Scientist: The target is anti-CBASS protein Acb1 from Acinetobacter phage Ac42.

Target sequence: MKLSDIDKGTYAAVKFDDSTLDMFQALQQIMELFNPVPRDKLHSTICFSRVKIPYIPLTEKMPIGSTHKLEVFEHNGKRALVVLLDSPYLESRHEYANILGATFDFPTYNPHVTLAYDIGAMEIPKHGVTGNPVVITHEYTEDLDLNWKP

Starting minibinder: SDDPDSPEISELVARYAGDTAEEVRELLSPLSLAESRRLFRTVLRRAARHGDAAALAFALHIVAVFGHAASSQDPEQQRVYRESRRAVRDFLFS

This is the structural model for those sequences.
Amino acid sequence: MKLSDIDKGTYAAVKFDDSTLDMFQALQQIMELFNPVPRDKLHSTICFSRVKIPYIPLTEKMPIGSTHKLEVFEHNGKRALVVLLDSPYLESRHEYANILGATFDFPTYNPHVTLAYDIGAMEIPKHGVTGNPVVITHEYTEDLDLNWKP
Amino acid sequence: SDDPDSPEISELVARYAGDTAEEVRELLSPLSLAESRRLFRTVLRRAARHGDAAALAFALHIVAVFGHAASSQDPEQQRVYRESRRAVRDFLFS
């Protein structure tokens, strides 16, 4: 661990191919979401670690699983609409990060794609979006500055 | 076939529910827009009649293909995309 890494974390995520992005955008438009996540910002998180790890991103286009269902995540009084993914690939890559020493703030890793970060009081349908294939183009990483104080 | 319960529709749903939107685009490529719209409506009726999750997944991919085509700014393709989105929305919130 370098001294420059003491207050840094690691973020790793995936980006999707055009066919998968077309499907997610169709969902956003079907649901008439106010302020949907833009196409170029759609992603799924592998790792949000409060310690820096030597994560090596894979850059191969490949299928990673399928959609499981729509769900609402609540954070700080905001309701985010997500698509949960059934993805052995993302589970395995999350575990790879864990083996490298990643931390994780939650008891369970739930692979997902956020379609909108704040849907207000909108009700979501109970009918699932299940079984649609998801294809990624690559993983990427970013360093995080987790100890910044105002 | 316009019958959501026909063997032909059942086979298409089974085949294409697990396929990508790109693969569904290849299925639709020899069809006219009118034929594609008719197929979409039949598949969505199957989803609605039986709660068939595979039919819904296939219908969603057809909508995604219509959305890709609508980026061409062709008014008829834009109208079909808008209609198909409304139809899926009506089902999802029914």

Colleague: Every structure and effect on binding here is a computer prediction, not a measurement.

Scientist: The first mutant changes the binder's phenylalanine 93 to arginine. Is binding stronger or weaker?

Colleague: Weaker, in the prediction. Phe93 rests against target Met31 and Pro125, while arginine only grazes that area. This greasy patch seems to prefer a hydrophobic ring to a charge.

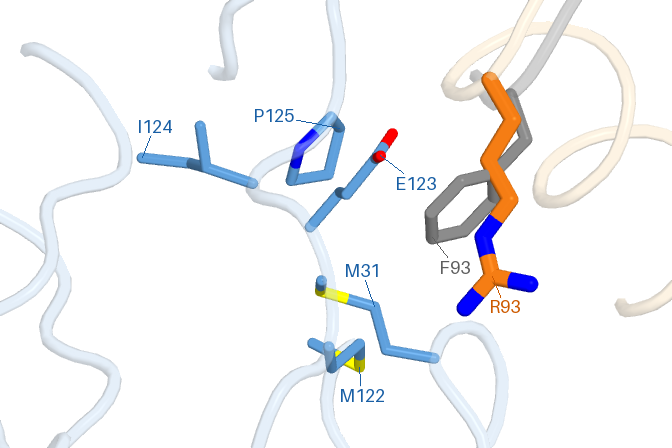
Phenylalanine 93 to arginine near target Met31 and Pro125, with the old side chain gray, the new one orange and target residues blue. These views use one predicted model apiece and draw its polar contacts as dashes; only those that persist from model to model count as bonds in the text.

Scientist: How do you rate valine 63 to tyrosine with valine 88 to tryptophan?

Colleague: Very harmful to predicted binding. Both rings reach target Ile30, and Tyr63 also meets target Ala26, but binder His61 and Ala64 lose some packing. The added bulk may disturb the fit.

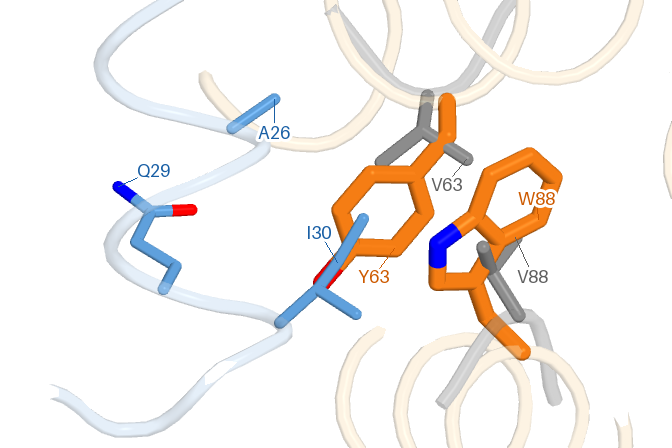
Valine 63 to tyrosine and valine 88 to tryptophan, near target Ala26 and Ile30.

Scientist: Do leucine 56 to threonine, alanine 57 to serine and phenylalanine 91 to threonine together improve on the current lead?

Colleague: No, they're predicted to be a large step backward. Thr56 and Ser57 add hydrogen bonds to target His127 and Asn132, respectively. However, Phe91's packing against that histidine disappears, as do binder Arg89's bonds to the target backbone.

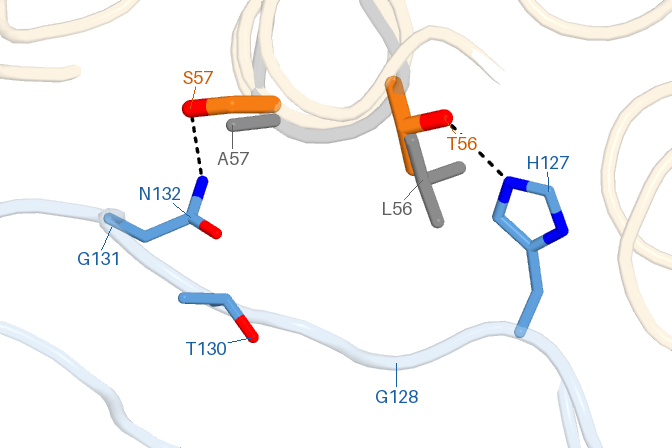
Alanine 57 to serine and leucine 56 to threonine, near target His127 and Asn132.

Scientist: Combining glutamate 22 to tyrosine, leucine 60 to threonine and histidine 61 to tyrosine would impair recognition. True?

Colleague: True, as modelled. Replacing Glu22 removes a negative charge near target Asp17, but positions 60 and 61 both let go of target Met23, and His61's hydrogen bond to target Asn132 is lost. Those losses may outweigh any relief from repulsion.

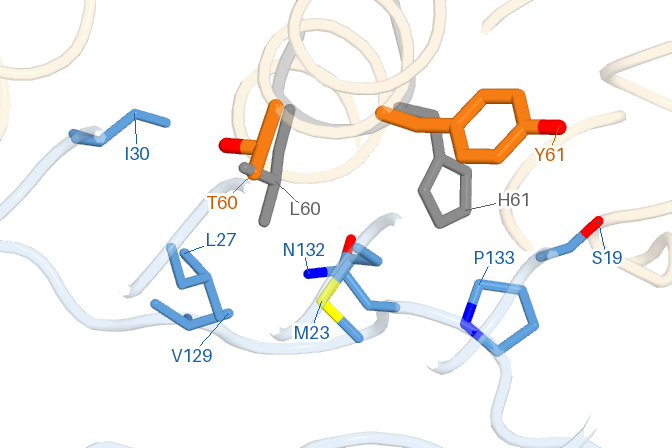
Leucine 60 to threonine and histidine 61 to tyrosine, near target Met23, Leu27 and Asn132.

Scientist: Suppose someone changes alanine 21 to serine and phenylalanine 93 to alanine. An upgrade?

Colleague: No, a large predicted downgrade. Ser21 hydrogen-bonds to the backbone of target Ser19, where alanine simply packs. Ala93, though, appears too short to cover target Met31 and Pro125.

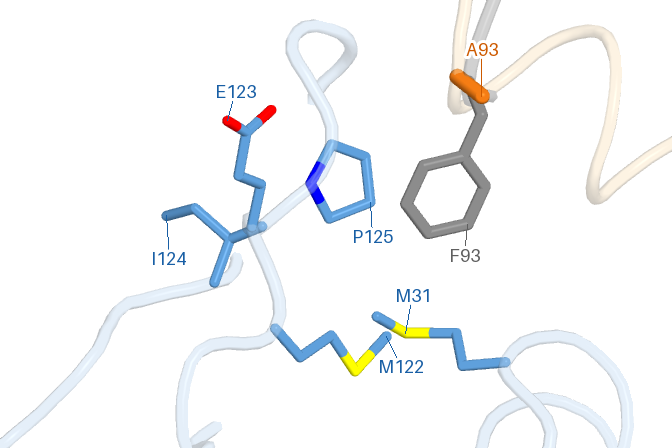
Phenylalanine 93 to alanine, near target Met31 and Pro125.

Scientist: Leucine 56 to threonine, leucine 60 to tryptophan and arginine 85 to phenylalanine: stronger or weaker?

Colleague: Far weaker, by prediction. Originally, Leu60 sits against target Met23 and Leu27, and Arg85 hydrogen-bonds to target Gln29. The mutant can't be placed reliably, so there are no new contacts to interpret.

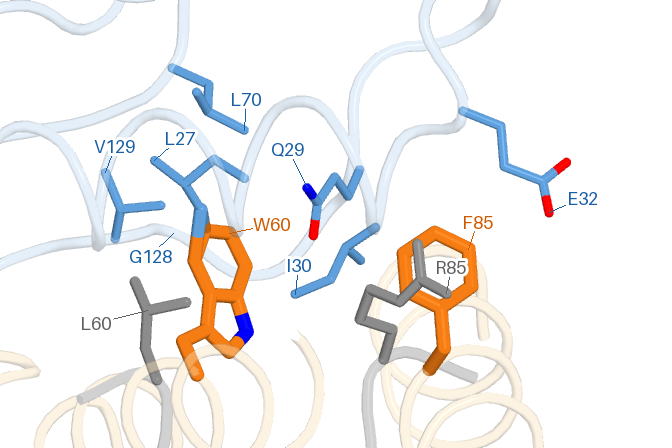
Leucine 60 to tryptophan and arginine 85 to phenylalanine, with target Leu27, Gln29 and Ile30.

Scientist: How would you rate arginine 85 to lysine alone?

Colleague: Probably harmful, though the prediction is uncertain. Lysine still lies against target Gln29 and Ile30 but lacks the hydrogen bond. Binder His68 also loses its bond to target Asp22, so the cause needn't be local.

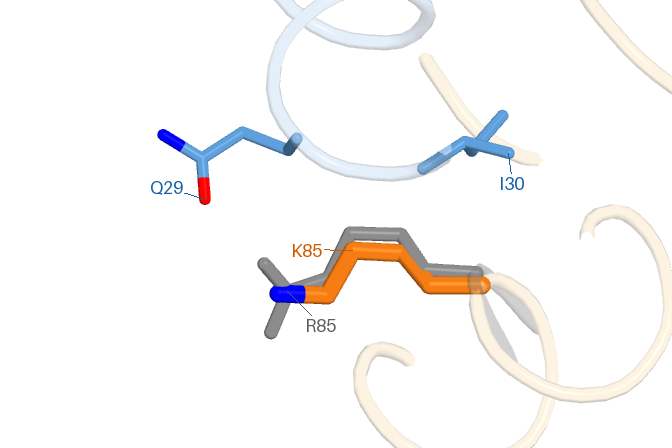
Arginine 85 to lysine, near target Gln29 and Ile30.

Scientist: Is serine 71 to arginine with tyrosine 81 to phenylalanine an improvement?

Colleague: Yes, a predicted improvement, and this becomes the current lead. Ser71 has no lasting contact, whereas Arg71 forms a salt bridge with target Asp22, despite target Arg39 nearby. Phe81 stays against target Gln29 without tyrosine's hydrogen bond. The bridge plausibly helps, but neither swap is tested alone.

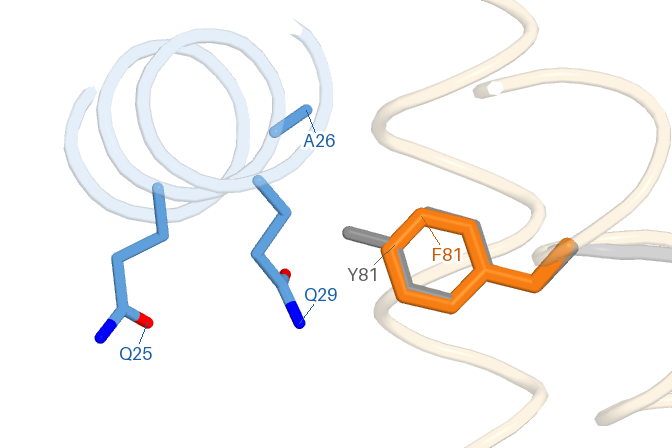
Tyrosine 81 to phenylalanine, near target Ala26 and Gln29.

Scientist: Arginine 71 to tyrosine plus arginine 89 to tyrosine would impair recognition. True?

Colleague: True, recognition is expected to suffer. Their salt bridges to target Asp22 and Glu32 vanish, along with Arg89's hydrogen bonds to the backbone of target Ile30 and Met31.

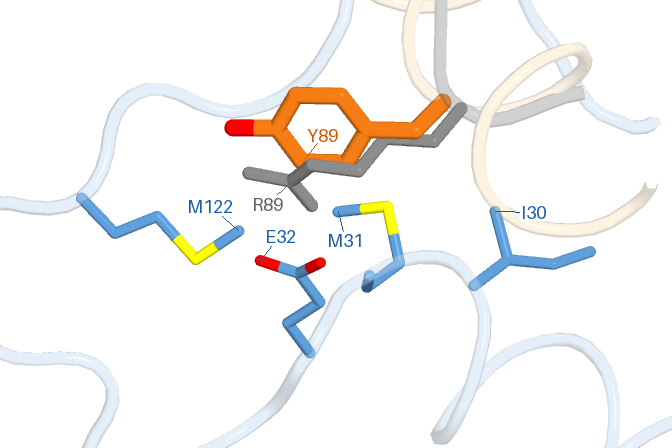
Arginine 89 to tyrosine, near target Ile30, Met31 and Glu32.

Scientist: Suppose the only swap is arginine 89 to asparagine. Is that an upgrade?

Colleague: No, more of a wash in the prediction. Asparagine gives up the bridge to target Glu32 but keeps the packing and backbone hydrogen bond at target Ile30. That suggests this charge is dispensable. The current lead retains arginine.

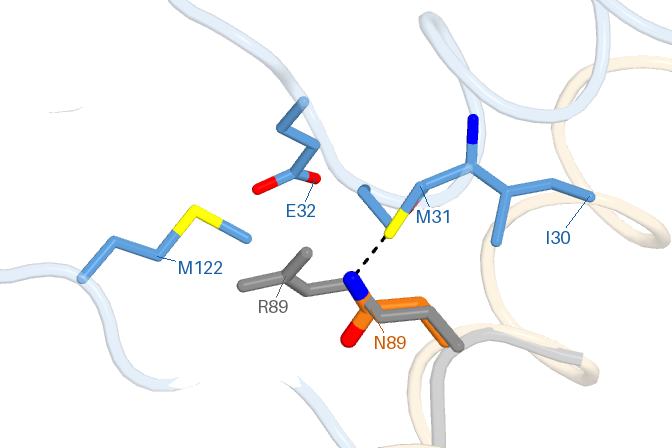
Arginine 89 to asparagine, near target Ile30 and Glu32.

Scientist: Pick the word for leucine 56 to serine with phenylalanine 93 to serine: stronger or weaker?

Colleague: Weaker, as computed. Neither serine holds a contact. Leu56 only brushes the target anyway, so uncovering target Met31 and Pro125 is the likelier cause.

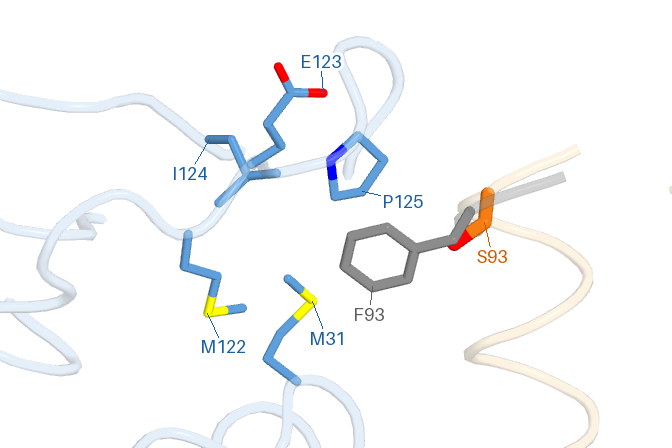
Phenylalanine 93 to serine, near target Met31 and Pro125.

Scientist: What's your rating for histidine 61 to glutamine?

Colleague: Beneficial, the prediction says, and it joins the current lead. Glutamine stays against target Met23 but drops the hydrogen bond to target Asn132. Binder Thr20 shifts to target Pro133, and binder Val63 meets target Ile30. These mixed changes don't clearly explain the gain.

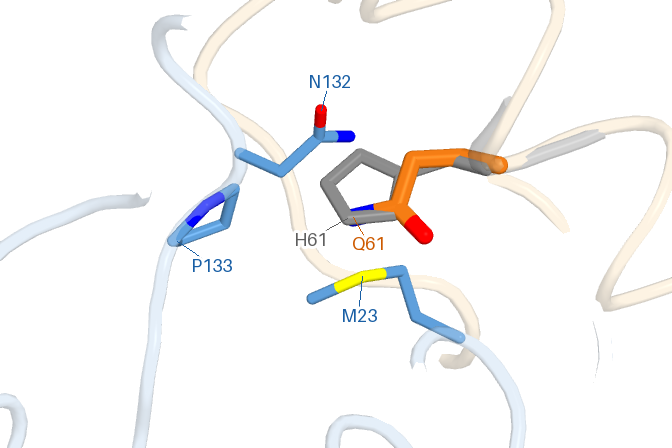
Histidine 61 to glutamine, near target Met23, Asn132 and Pro133.

Scientist: Does arginine 25 to lysine with serine 94 to isoleucine improve on that?

Colleague: No, it's a step backward for modelled binding. Position 25 stays out of steady contact either way. Isoleucine lacks the hydroxyl for Ser94's hydrogen bond to target His127, and binder Leu92 stops packing there too, which may explain the decline.

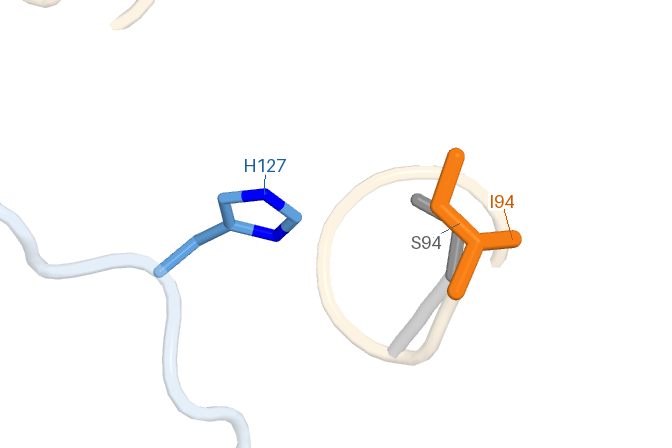
Serine 94 to isoleucine, near target His127.

Scientist: Aspartate 19 to alanine, arginine 85 to alanine and phenylalanine 91 to tyrosine would impair recognition. True?

Colleague: Not true; predicted recognition improves slightly, and all three carry forward. Tyr91 keeps a ring against target His127 and adds a hydrogen bond. Ala85 still meets target Gln29 and Ile30, where arginine by now only packs, and position 19 still just skims target Pro133. No single swap can take the credit.

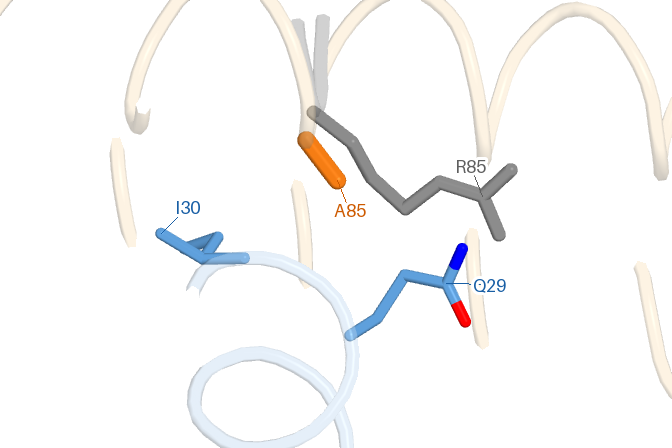
Arginine 85 to alanine, near target Gln29 and Ile30.

Scientist: Suppose someone changes alanine 53 to glutamate, leucine 60 to isoleucine and valine 88 to threonine. An upgrade?

Colleague: No, predicted binding is about equal, so the current lead stands. Ile60 keeps target Leu27 and trades target Met23 for Val129. Thr88, similar in shape to valine, still meets target Ile30, while position 53 remains peripheral.

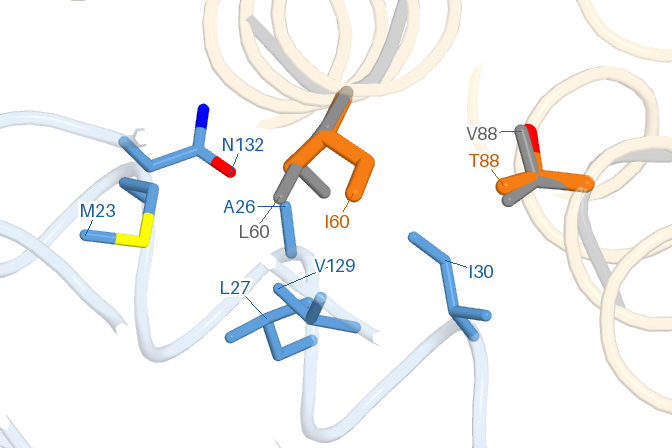
Leucine 60 to isoleucine and valine 88 to threonine, near target Leu27, Ile30 and Val129.

Scientist: Which design comes out best overall?

Colleague: The one carrying Ala19, Gln61, Arg71, Phe81, Ala85 and Tyr91. It's predicted to bind far better than the start, with a confidently modelled interface.

Its sequence: SDDPDSPEISELVARYAGATAEEVRELLSPLSLAESRRLFRTVLRRAARHGDAAALAFALQIVAVFGHAARSQDPEQQRVFRESARAVRDYLFS

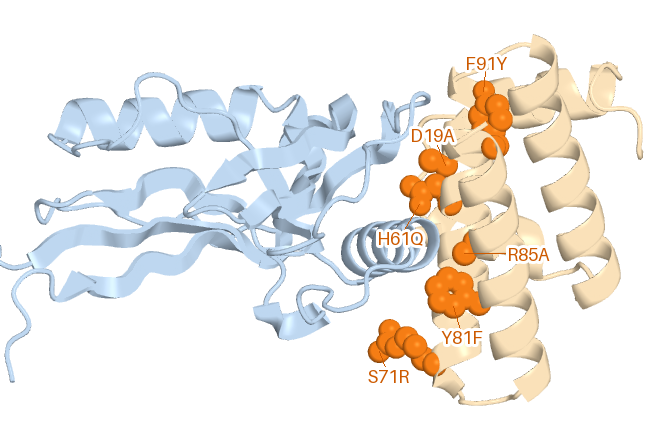
The final complex, with the target pale blue, the binder pale orange and side chains that differ from the start as orange spheres.

Scientist: So what does this target want from a binder?

Colleague: The predictions favor hydrophobic packing from the binder's fourth and fifth helices. That means Phe93 over target Met31 and Pro125, leucine or isoleucine at 60 against target Leu27, and compact side chains at 63 and 88 near target Ala26 and Ile30. Around target His127, they favor an aromatic ring at 91 alongside Leu92 and Ser94.

Among polar positions, they prefer glutamine to histidine at 61, support Arg71 facing target Asp22, and accept arginine or asparagine at 89 to bond with the target backbone. They disfavor small or charged replacements for Phe93, and combinations that put bulky rings at 60 and 85, or at 63 and 88.